# Editing a minibinder against an Lrp/AsnC family regulator

The target is an Lrp/AsnC family transcriptional regulator from Acidobacteriota.

Target sequence: MRLDDTDRAILGALQQDARLPLAEVARRTSLSLATVHRRLQRLQRWGVVRGFWVALDPVKVGLAITAFVRLRLRYKENMERDYALVAQMPEVEEIHVVAGDYDLLVKLRGRDNAHVLELVQRIYGIMGFLRSNTEICLASPLERLTDVRTVPG

Starting binder sequence: MKLEIEVIEGEEIAEAVVNLPEDLSEKDITSFAKHVAKNYPDFDEMRVLVLRLDGSIEKINYQKGDKISN

In silico complex, binder last:
């Protein structure tokens, strides 16, 4: 199933402000309230809209450091169990299974460099590795979620 | 700084690298090395290379059975 122009208009309005009353979404998109409600329910049921949450600025809440940990695993047969355990760490925001010389790419947030190293040490306590590379971000000029304007169709 | 740790266990070589915009204390470096060593409890040799921001280089080598301490 593909997004049509109506779906895109509704998602566009909500991506500018997810707290808009649905009546305001309807006004902005020139749709009836009933149509907006029905389409949004369908997008949620389809799983295109995964949910709503509050976006925080990590720096302003004291999580000043973003880091990426790459791991080439010693025991790949345990990969899914191991990254499920790493996923339980609330400081870990992303885990990706990647192609190339590494198996996993892990994004995490810490208060400072020492805290980041503590988090990496916890990951090492969960996963055996042959190679690991930790990179501290000097800056994160852009972080954003998938924008409906980039969706084909 | 760059902290590079190489662990040799039999024919296997493992590597952990950390690049940071600041120097770590000796205590933090030692703690990190201990955690790498826990992944390889039977290691034959562990080599720690520290490249500090001022360009100074420290090399620390641990053999099997060595105590990893500050």

Every structure and change in binding described here is a computed prediction, not a measurement.

## Ala14 to Val, Glu15 to Arg

What do added bulk and a reversed charge do on the binder's second strand?

Prediction: This design binds worse than the start, which remains the current lead. Val14 reaches target Phe129, but Arg15 loses the salt bridge to target Arg131, and the like charges may repel. Binder Val36 and Asn39 also lose their packing against that phenylalanine.

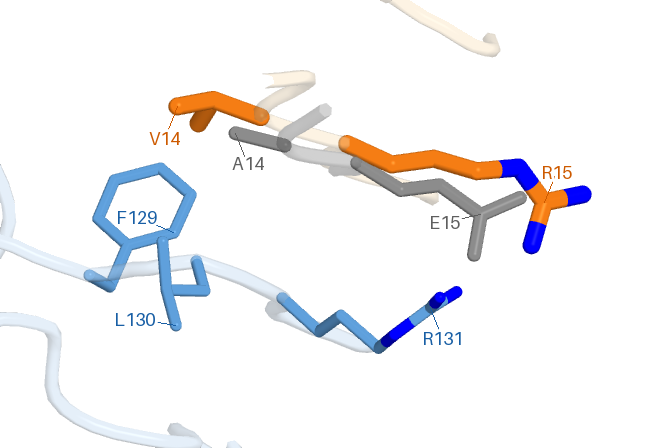
Glu15 to Arg and Ala14 to Val (old side chains gray, new orange), with target Phe129, Leu130 and Arg131 in blue. The close-ups each come from a single predicted structure, whose polar contacts are dashed; only those that persist from model to model count as bonds in the text.

## Leu20 to His, Phe32 to Gln

What if the second strand and the helix each turn more polar?

Prediction: Binding is about the same, and neither edit is kept. Gln32 gives up packing on target Leu117, Val120, Gln121 and Tyr124. New hydrogen bonds may compensate, including Gln32 with target Gln121 and His20 with target Asn113.

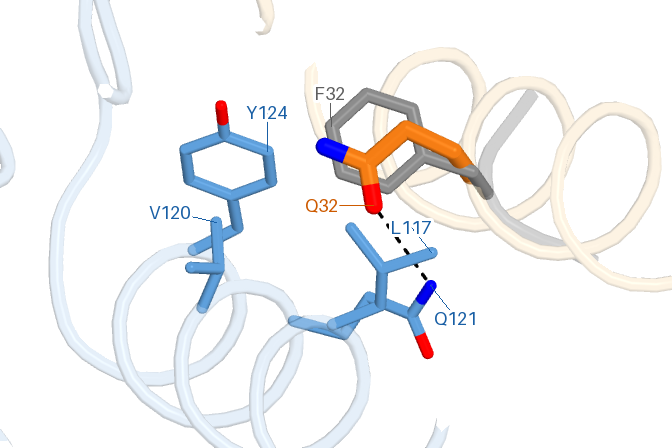
Phe32 to Gln, with target Leu117, Val120, Gln121 and Tyr124.

## Glu12 to Ile, Val17 to Glu

Does moving a negative charge along the second strand matter?

Prediction: Binding hardly changes, so the current lead stays. Ile12 forfeits a salt bridge to target Arg74. Glu17 keeps the backbone hydrogen bonds to target Ser132 and Thr134, which need no particular side chain.

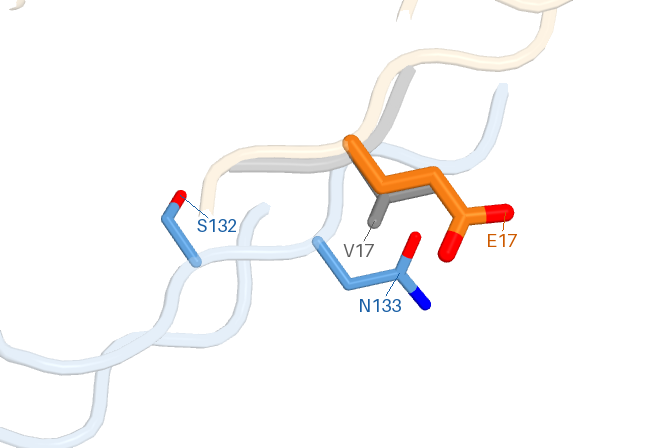
Val17 to Glu, with target Ser132 and Asn133.

## Phe32 to Leu, Asn39 to Lys

How does the helix respond to losing a ring and gaining a charge?

Prediction: The design binds worse and is dropped. Leu32 retains only target Tyr124, while Lys39 trades asparagine's contacts for target residues 125 to 128. The binder shifts, losing Glu15's backbone pairing with target Leu130.

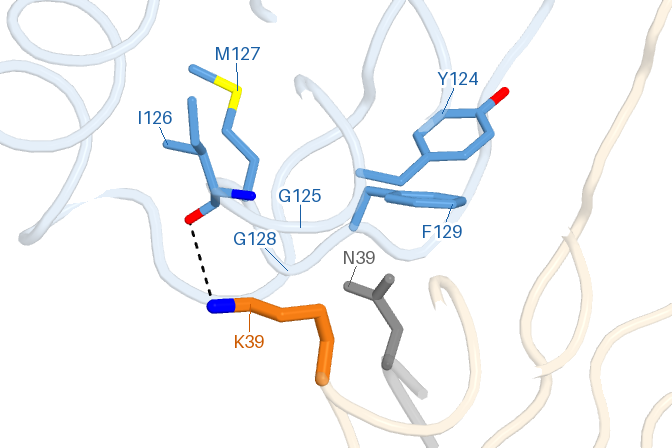
Asn39 to Lys, with target Tyr124 through Phe129.

## Glu12 to Ile, Tyr40 to Phe

What follows from removing a strand charge and a loop hydroxyl?

Prediction: This design binds better and becomes the current lead. Ile12 again gives up its salt bridge. Phe40 still rests against target Arg74 and replaces a hydrogen bond to target Phe129's backbone with packing on that residue. Nonpolar contact may suit this spot, though neither edit is tested alone.

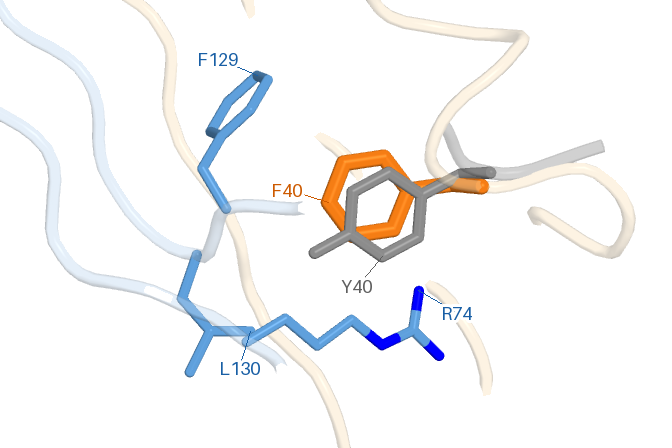
Tyr40 to Phe, with target Arg74, Phe129 and Leu130.

## Val18 to Ile, Phe40 to Met

How does a larger strand residue combine with a flexible loop residue?

Prediction: The pair binds worse and is discarded. Ile18 reaches target Leu117 as well as Thr134, but Met40 leaves target Phe129 and only grazes target Arg74, whose salt bridge with binder Glu9 disappears. A flat ring may support this region better.

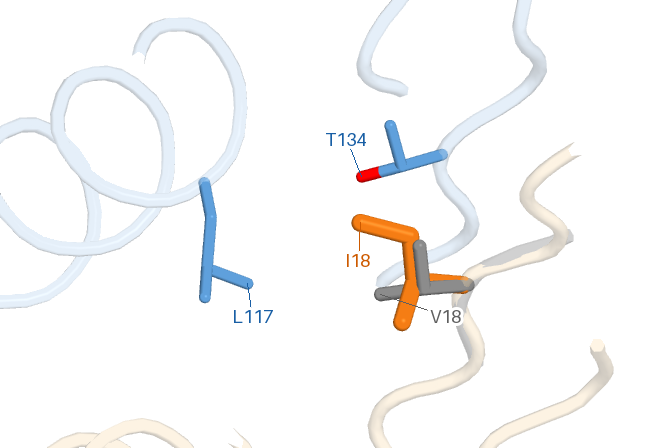
Val18 to Ile, with target Leu117 and Thr134.

## Glu22 to Asn, His35 to Tyr

What about a neutral loop residue and a bigger ring on the helix?

Prediction: Binding is far worse, and the current lead stands. Asn22 keeps the hydrogen bond to target Asn113 but not the packing, and Tyr35 meets target Gln121 as histidine does. Binder Val36 loses target Phe129. These modest changes leave the size of the drop unexplained.

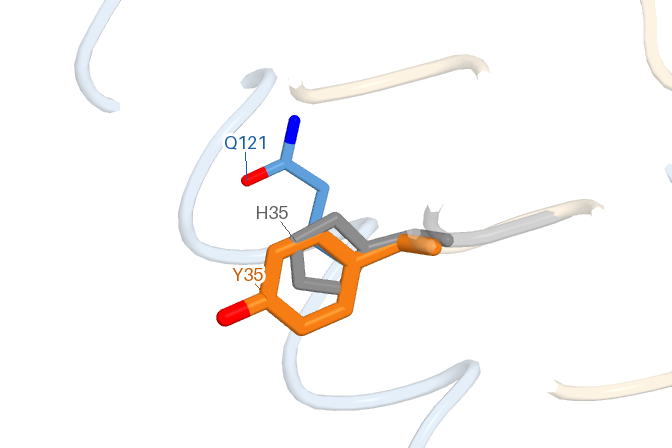
His35 to Tyr, with target Gln121.

## Glu22 to Met, Val36 to Ala

What if that loop position turns nonpolar while a helix residue shrinks?

Prediction: The design binds far worse and is set aside. Met22 touches target Asn113 without the hydrogen bond, and Ala36 scarcely reaches valine's partners, target Tyr124 and Phe129. Either loss could matter.

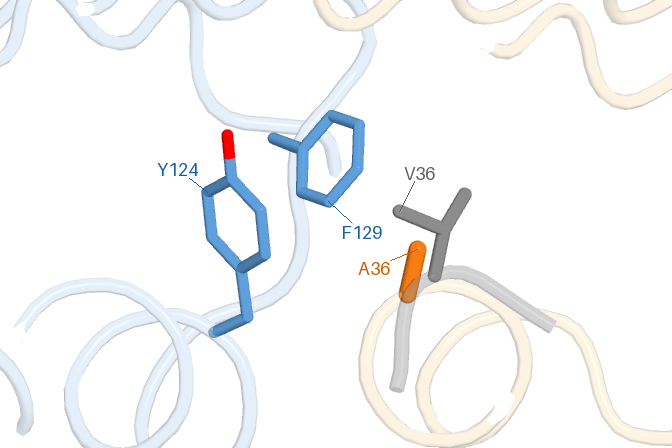
Val36 to Ala, with target Tyr124 and Phe129.

## Phe32 to Leu, Phe40 to Ala

What happens when two aromatic side chains become aliphatic?

Prediction: Binding is much worse, so both rings stay. Leu32 holds target Leu117 and Tyr124 but loses Gln121, while Ala40 makes no lasting contact. Binder Glu9 loses its salt bridge too, again suggesting that a ring at position 40 helps organize this region.

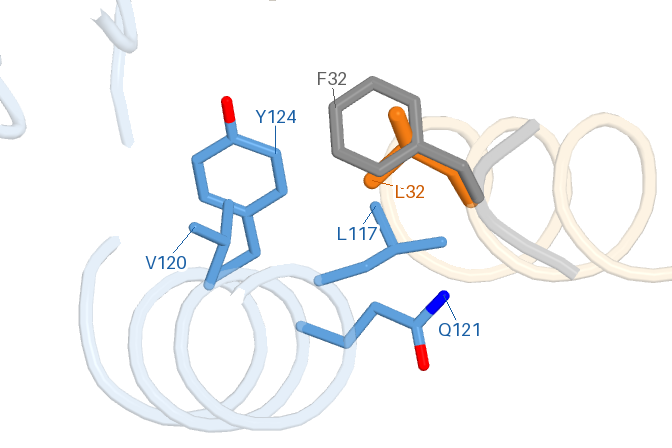
Phe32 to Leu, with target Leu117, Val120, Gln121 and Tyr124.

## Ile12 to Glu, Glu15 to Lys

How does restoring one strand charge and reversing another play out?

Prediction: This design binds worse and is not kept. Glu12 regains its salt bridge to target Arg74. Lys15 preserves backbone pairing but loses the bridge to target Arg131, consistent with that arginine preferring an acidic neighbor.

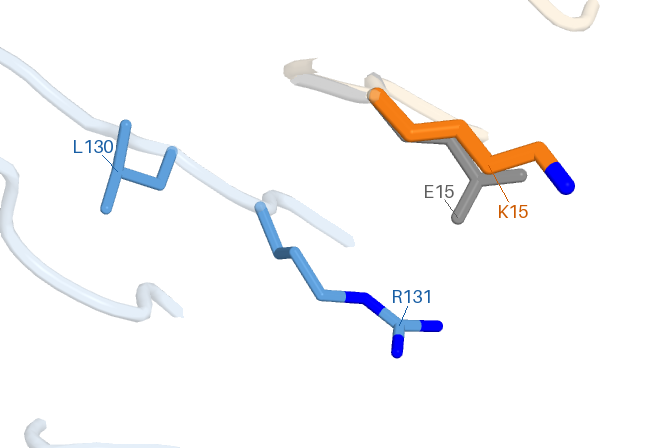
Glu15 to Lys, with target Leu130 and Arg131.

## Glu15 to Phe, Val18 to Ile

What does a more hydrophobic second strand do?

Prediction: It binds far worse, leaving the current lead in place. No reliable binding arrangement emerges, so Ile18's fit at target Thr134 is unknown. Phenylalanine cannot supply glutamate's salt bridge to target Arg131, which may contribute.

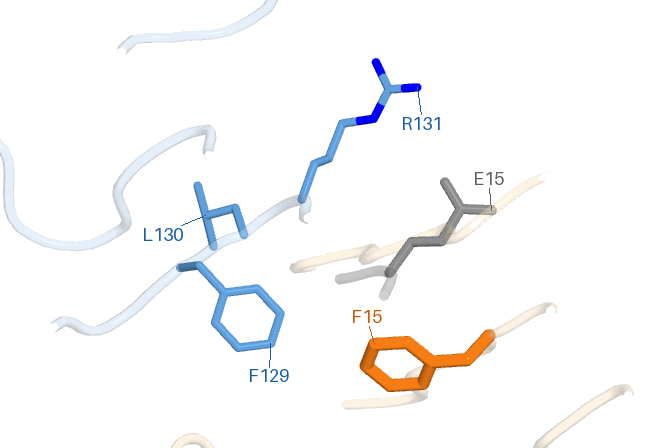
Glu15 to Phe, overlaid on the current lead's pose, with target Phe129, Leu130 and Arg131.

## Glu15 to Phe, Asn39 to Met

What if that phenylalanine comes with a nonpolar helix edit?

Prediction: The design binds far worse and is dropped. Its placement is also uncertain. Besides the missing charge at position 15, methionine's side chain cannot reproduce Asn39's hydrogen bond to the backbone of target Tyr124.

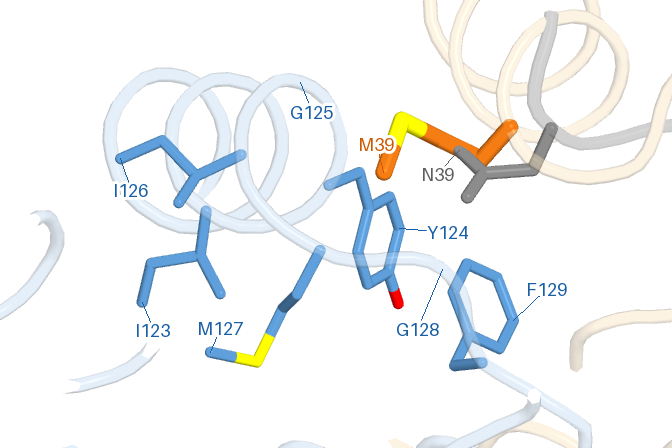
Asn39 to Met, overlaid on the current lead's pose, with target Ile123 through Phe129.

## Ala14 to Phe, Leu20 to Arg

How do two bulkier residues fare on the second strand?

Prediction: Binding is far worse, and neither is kept. In the current lead, Ala14 lies against target Leu130, and Leu20 against target Asn113 and Ile136. Crowding or a poorly placed charge is plausible, but the variant has no dependable pose to check.

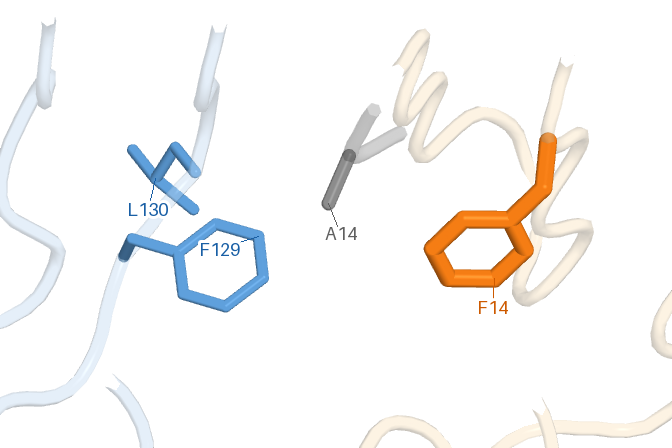
Ala14 to Phe, overlaid on the current lead's pose, with target Phe129 and Leu130.

## Ala14 to Met, His35 to Asn

What comes of a longer strand residue and a smaller helix residue?

Prediction: Binding is essentially unchanged, as is the current lead. Met14 contacts target Phe129 instead of Leu130, and Asn35 stays against target Gln121. Binder Val36 loses its packing, perhaps offset by gains such as binder Ala16 meeting target Tyr124.

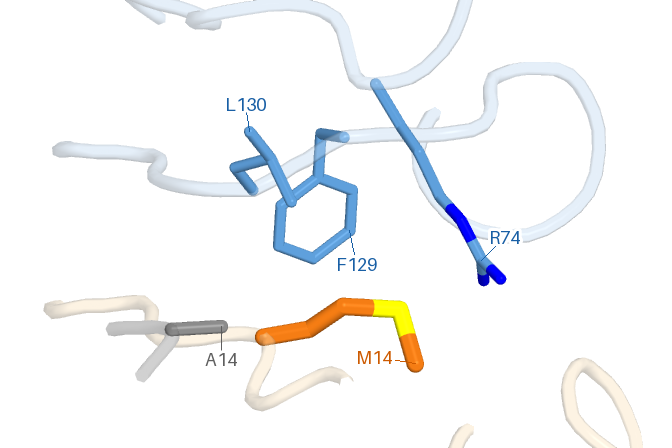
Ala14 to Met, with target Arg74, Phe129 and Leu130.

## Glu9 to Lys, Leu20 to Gln

What if the first strand reverses a charge and the second gains an amide?

Prediction: This design binds far worse and is discarded. Gln20 keeps leucine's contacts with target Asn113 and Ile136, whereas Lys9 loses the salt bridge to target Arg74. The reversal seems the likelier cause, but it is not isolated.

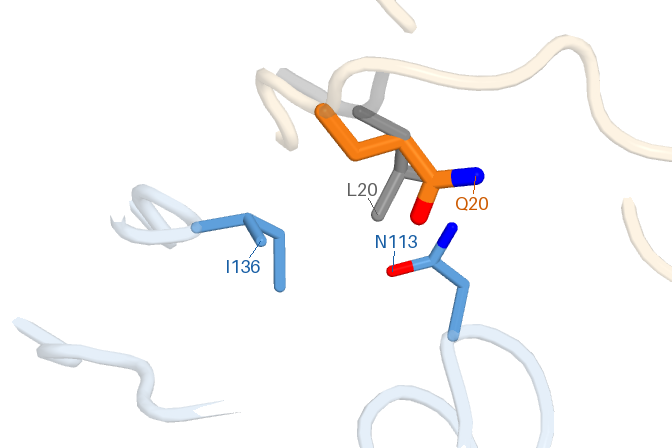
Leu20 to Gln, with target Asn113 and Ile136.

## Phe32 to Tyr, His35 to Ser

What do two hydroxyl groups do on the helix?

Prediction: The design binds better, and both edits join the current lead. Tyr32 preserves ring packing on target Leu117, Gln121 and Tyr124 and adds a hydrogen bond to the last. The smaller Ser35 still meets target Gln121. Adding a polar bond without sacrificing packing may explain the pair's gain.

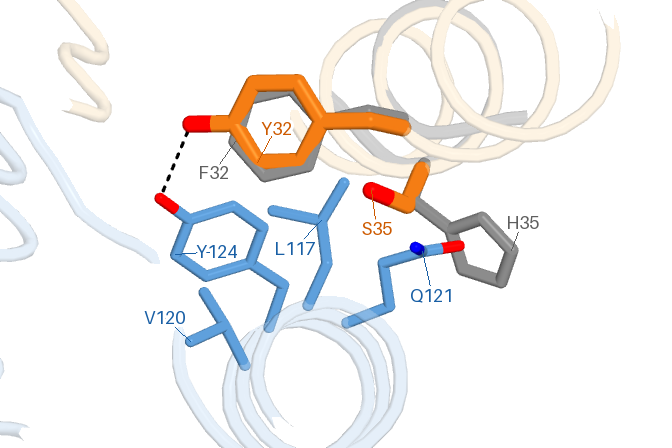
Phe32 to Tyr and His35 to Ser, with target Leu117, Val120, Gln121 and Tyr124.

## Glu9 to Tyr, Asp28 to Arg

What follows from replacing acids on the first strand and the helix?

Prediction: Binding is worse, so both acids stay. Where Asp28 only brushes the surface, Arg28 reaches target Ala114 and forms a salt bridge with target Glu118. Tyr9, however, loses the bridge to target Arg74, which may outweigh that gain.

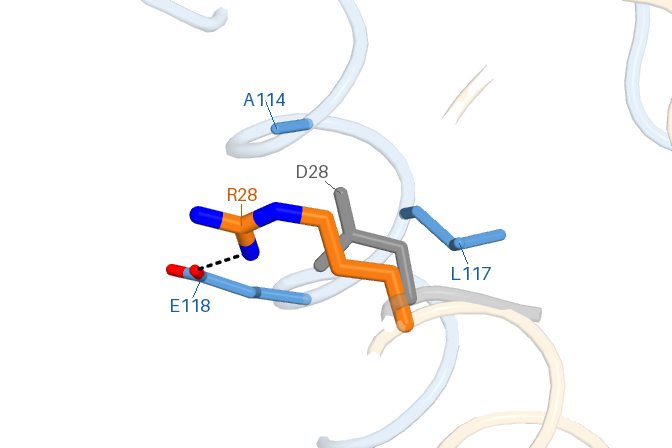
Asp28 to Arg, with target Ala114, Leu117 and Glu118.

## Val17 to Glu, Glu22 to Ala

Does shifting a negative charge from loop to strand matter?

Prediction: The design binds worse and is set aside. Glu17 maintains backbone pairing, but Ala22 loses the hydrogen bond and most contact with target Asn113, a possible source of the decline.

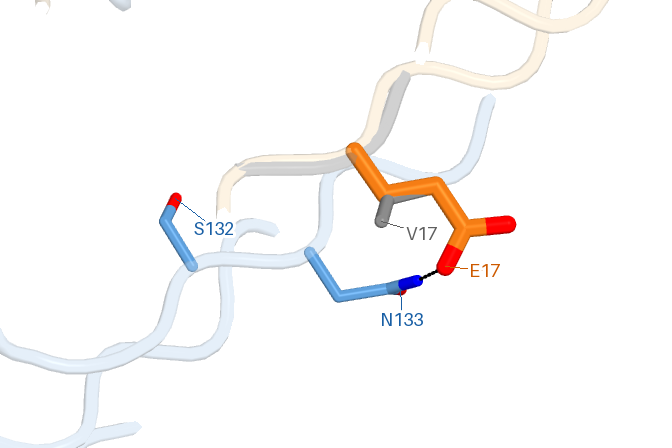
Val17 to Glu, with target Ser132 and Asn133.

## Pro21 to Leu, Glu22 to Ala

What if that alanine comes with an edit to its loop neighbor?

Prediction: Binding is about level, and the current lead stays. Ala22 touches target Asn113 without a hydrogen bond. Leu21 loses target Leu138 but makes a backbone hydrogen bond to that asparagine, possibly compensating.

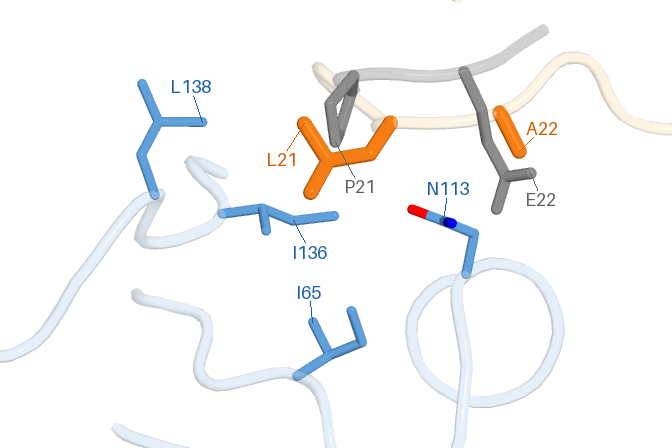
Pro21 to Leu and Glu22 to Ala, with target Ile65, Asn113, Ile136 and Leu138.

## What this target wants from a binder

The best design carries Glu12 to Ile, Phe32 to Tyr, His35 to Ser and Tyr40 to Phe. It is predicted to bind far better than the start, with a confidently modelled interface.

Final binder sequence: MKLEIEVIEGEIIAEAVVNLPEDLSEKDITSYAKSVAKNFPDFDEMRVLVLRLDGSIEKINYQKGDKISN

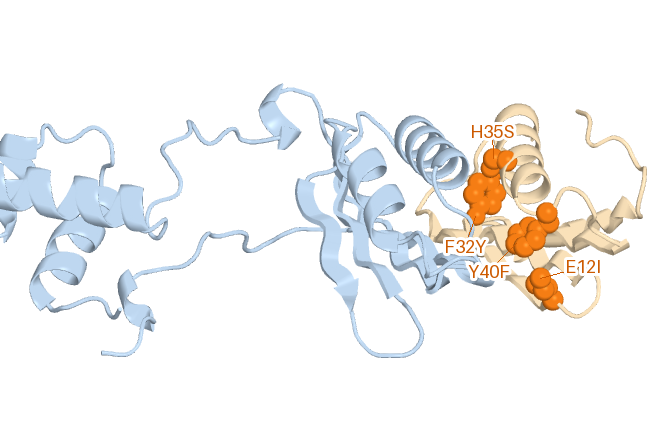
The final complex, with the target pale blue, the binder pale orange and side chains that differ from the start as orange spheres.

The predictions favor a binder strand whose positions 15, 17 and 19 pair through the backbone with target Leu130, Ser132 and Thr134. They also favor acids at binder positions 9 and 15, facing target Arg74 and Arg131.

On the binder's helix, the favored set is Tyr32 against target Leu117, Gln121 and Tyr124, a small polar residue at 35, Val36 against target Tyr124 and Phe129, and Asn39 for hydrogen bonding. In the loops, it is Phe40 against target Arg74 and Phe129, plus a hydrogen bond to target Asn113, supplied here by Glu22.

Because the edits come in pairs, single-position advice is an inference. The predictions argue against removing the acids at 9 and 15, putting leucine at 32, enlarging 35, shrinking 36, replacing Asn39 or giving up the ring at 40.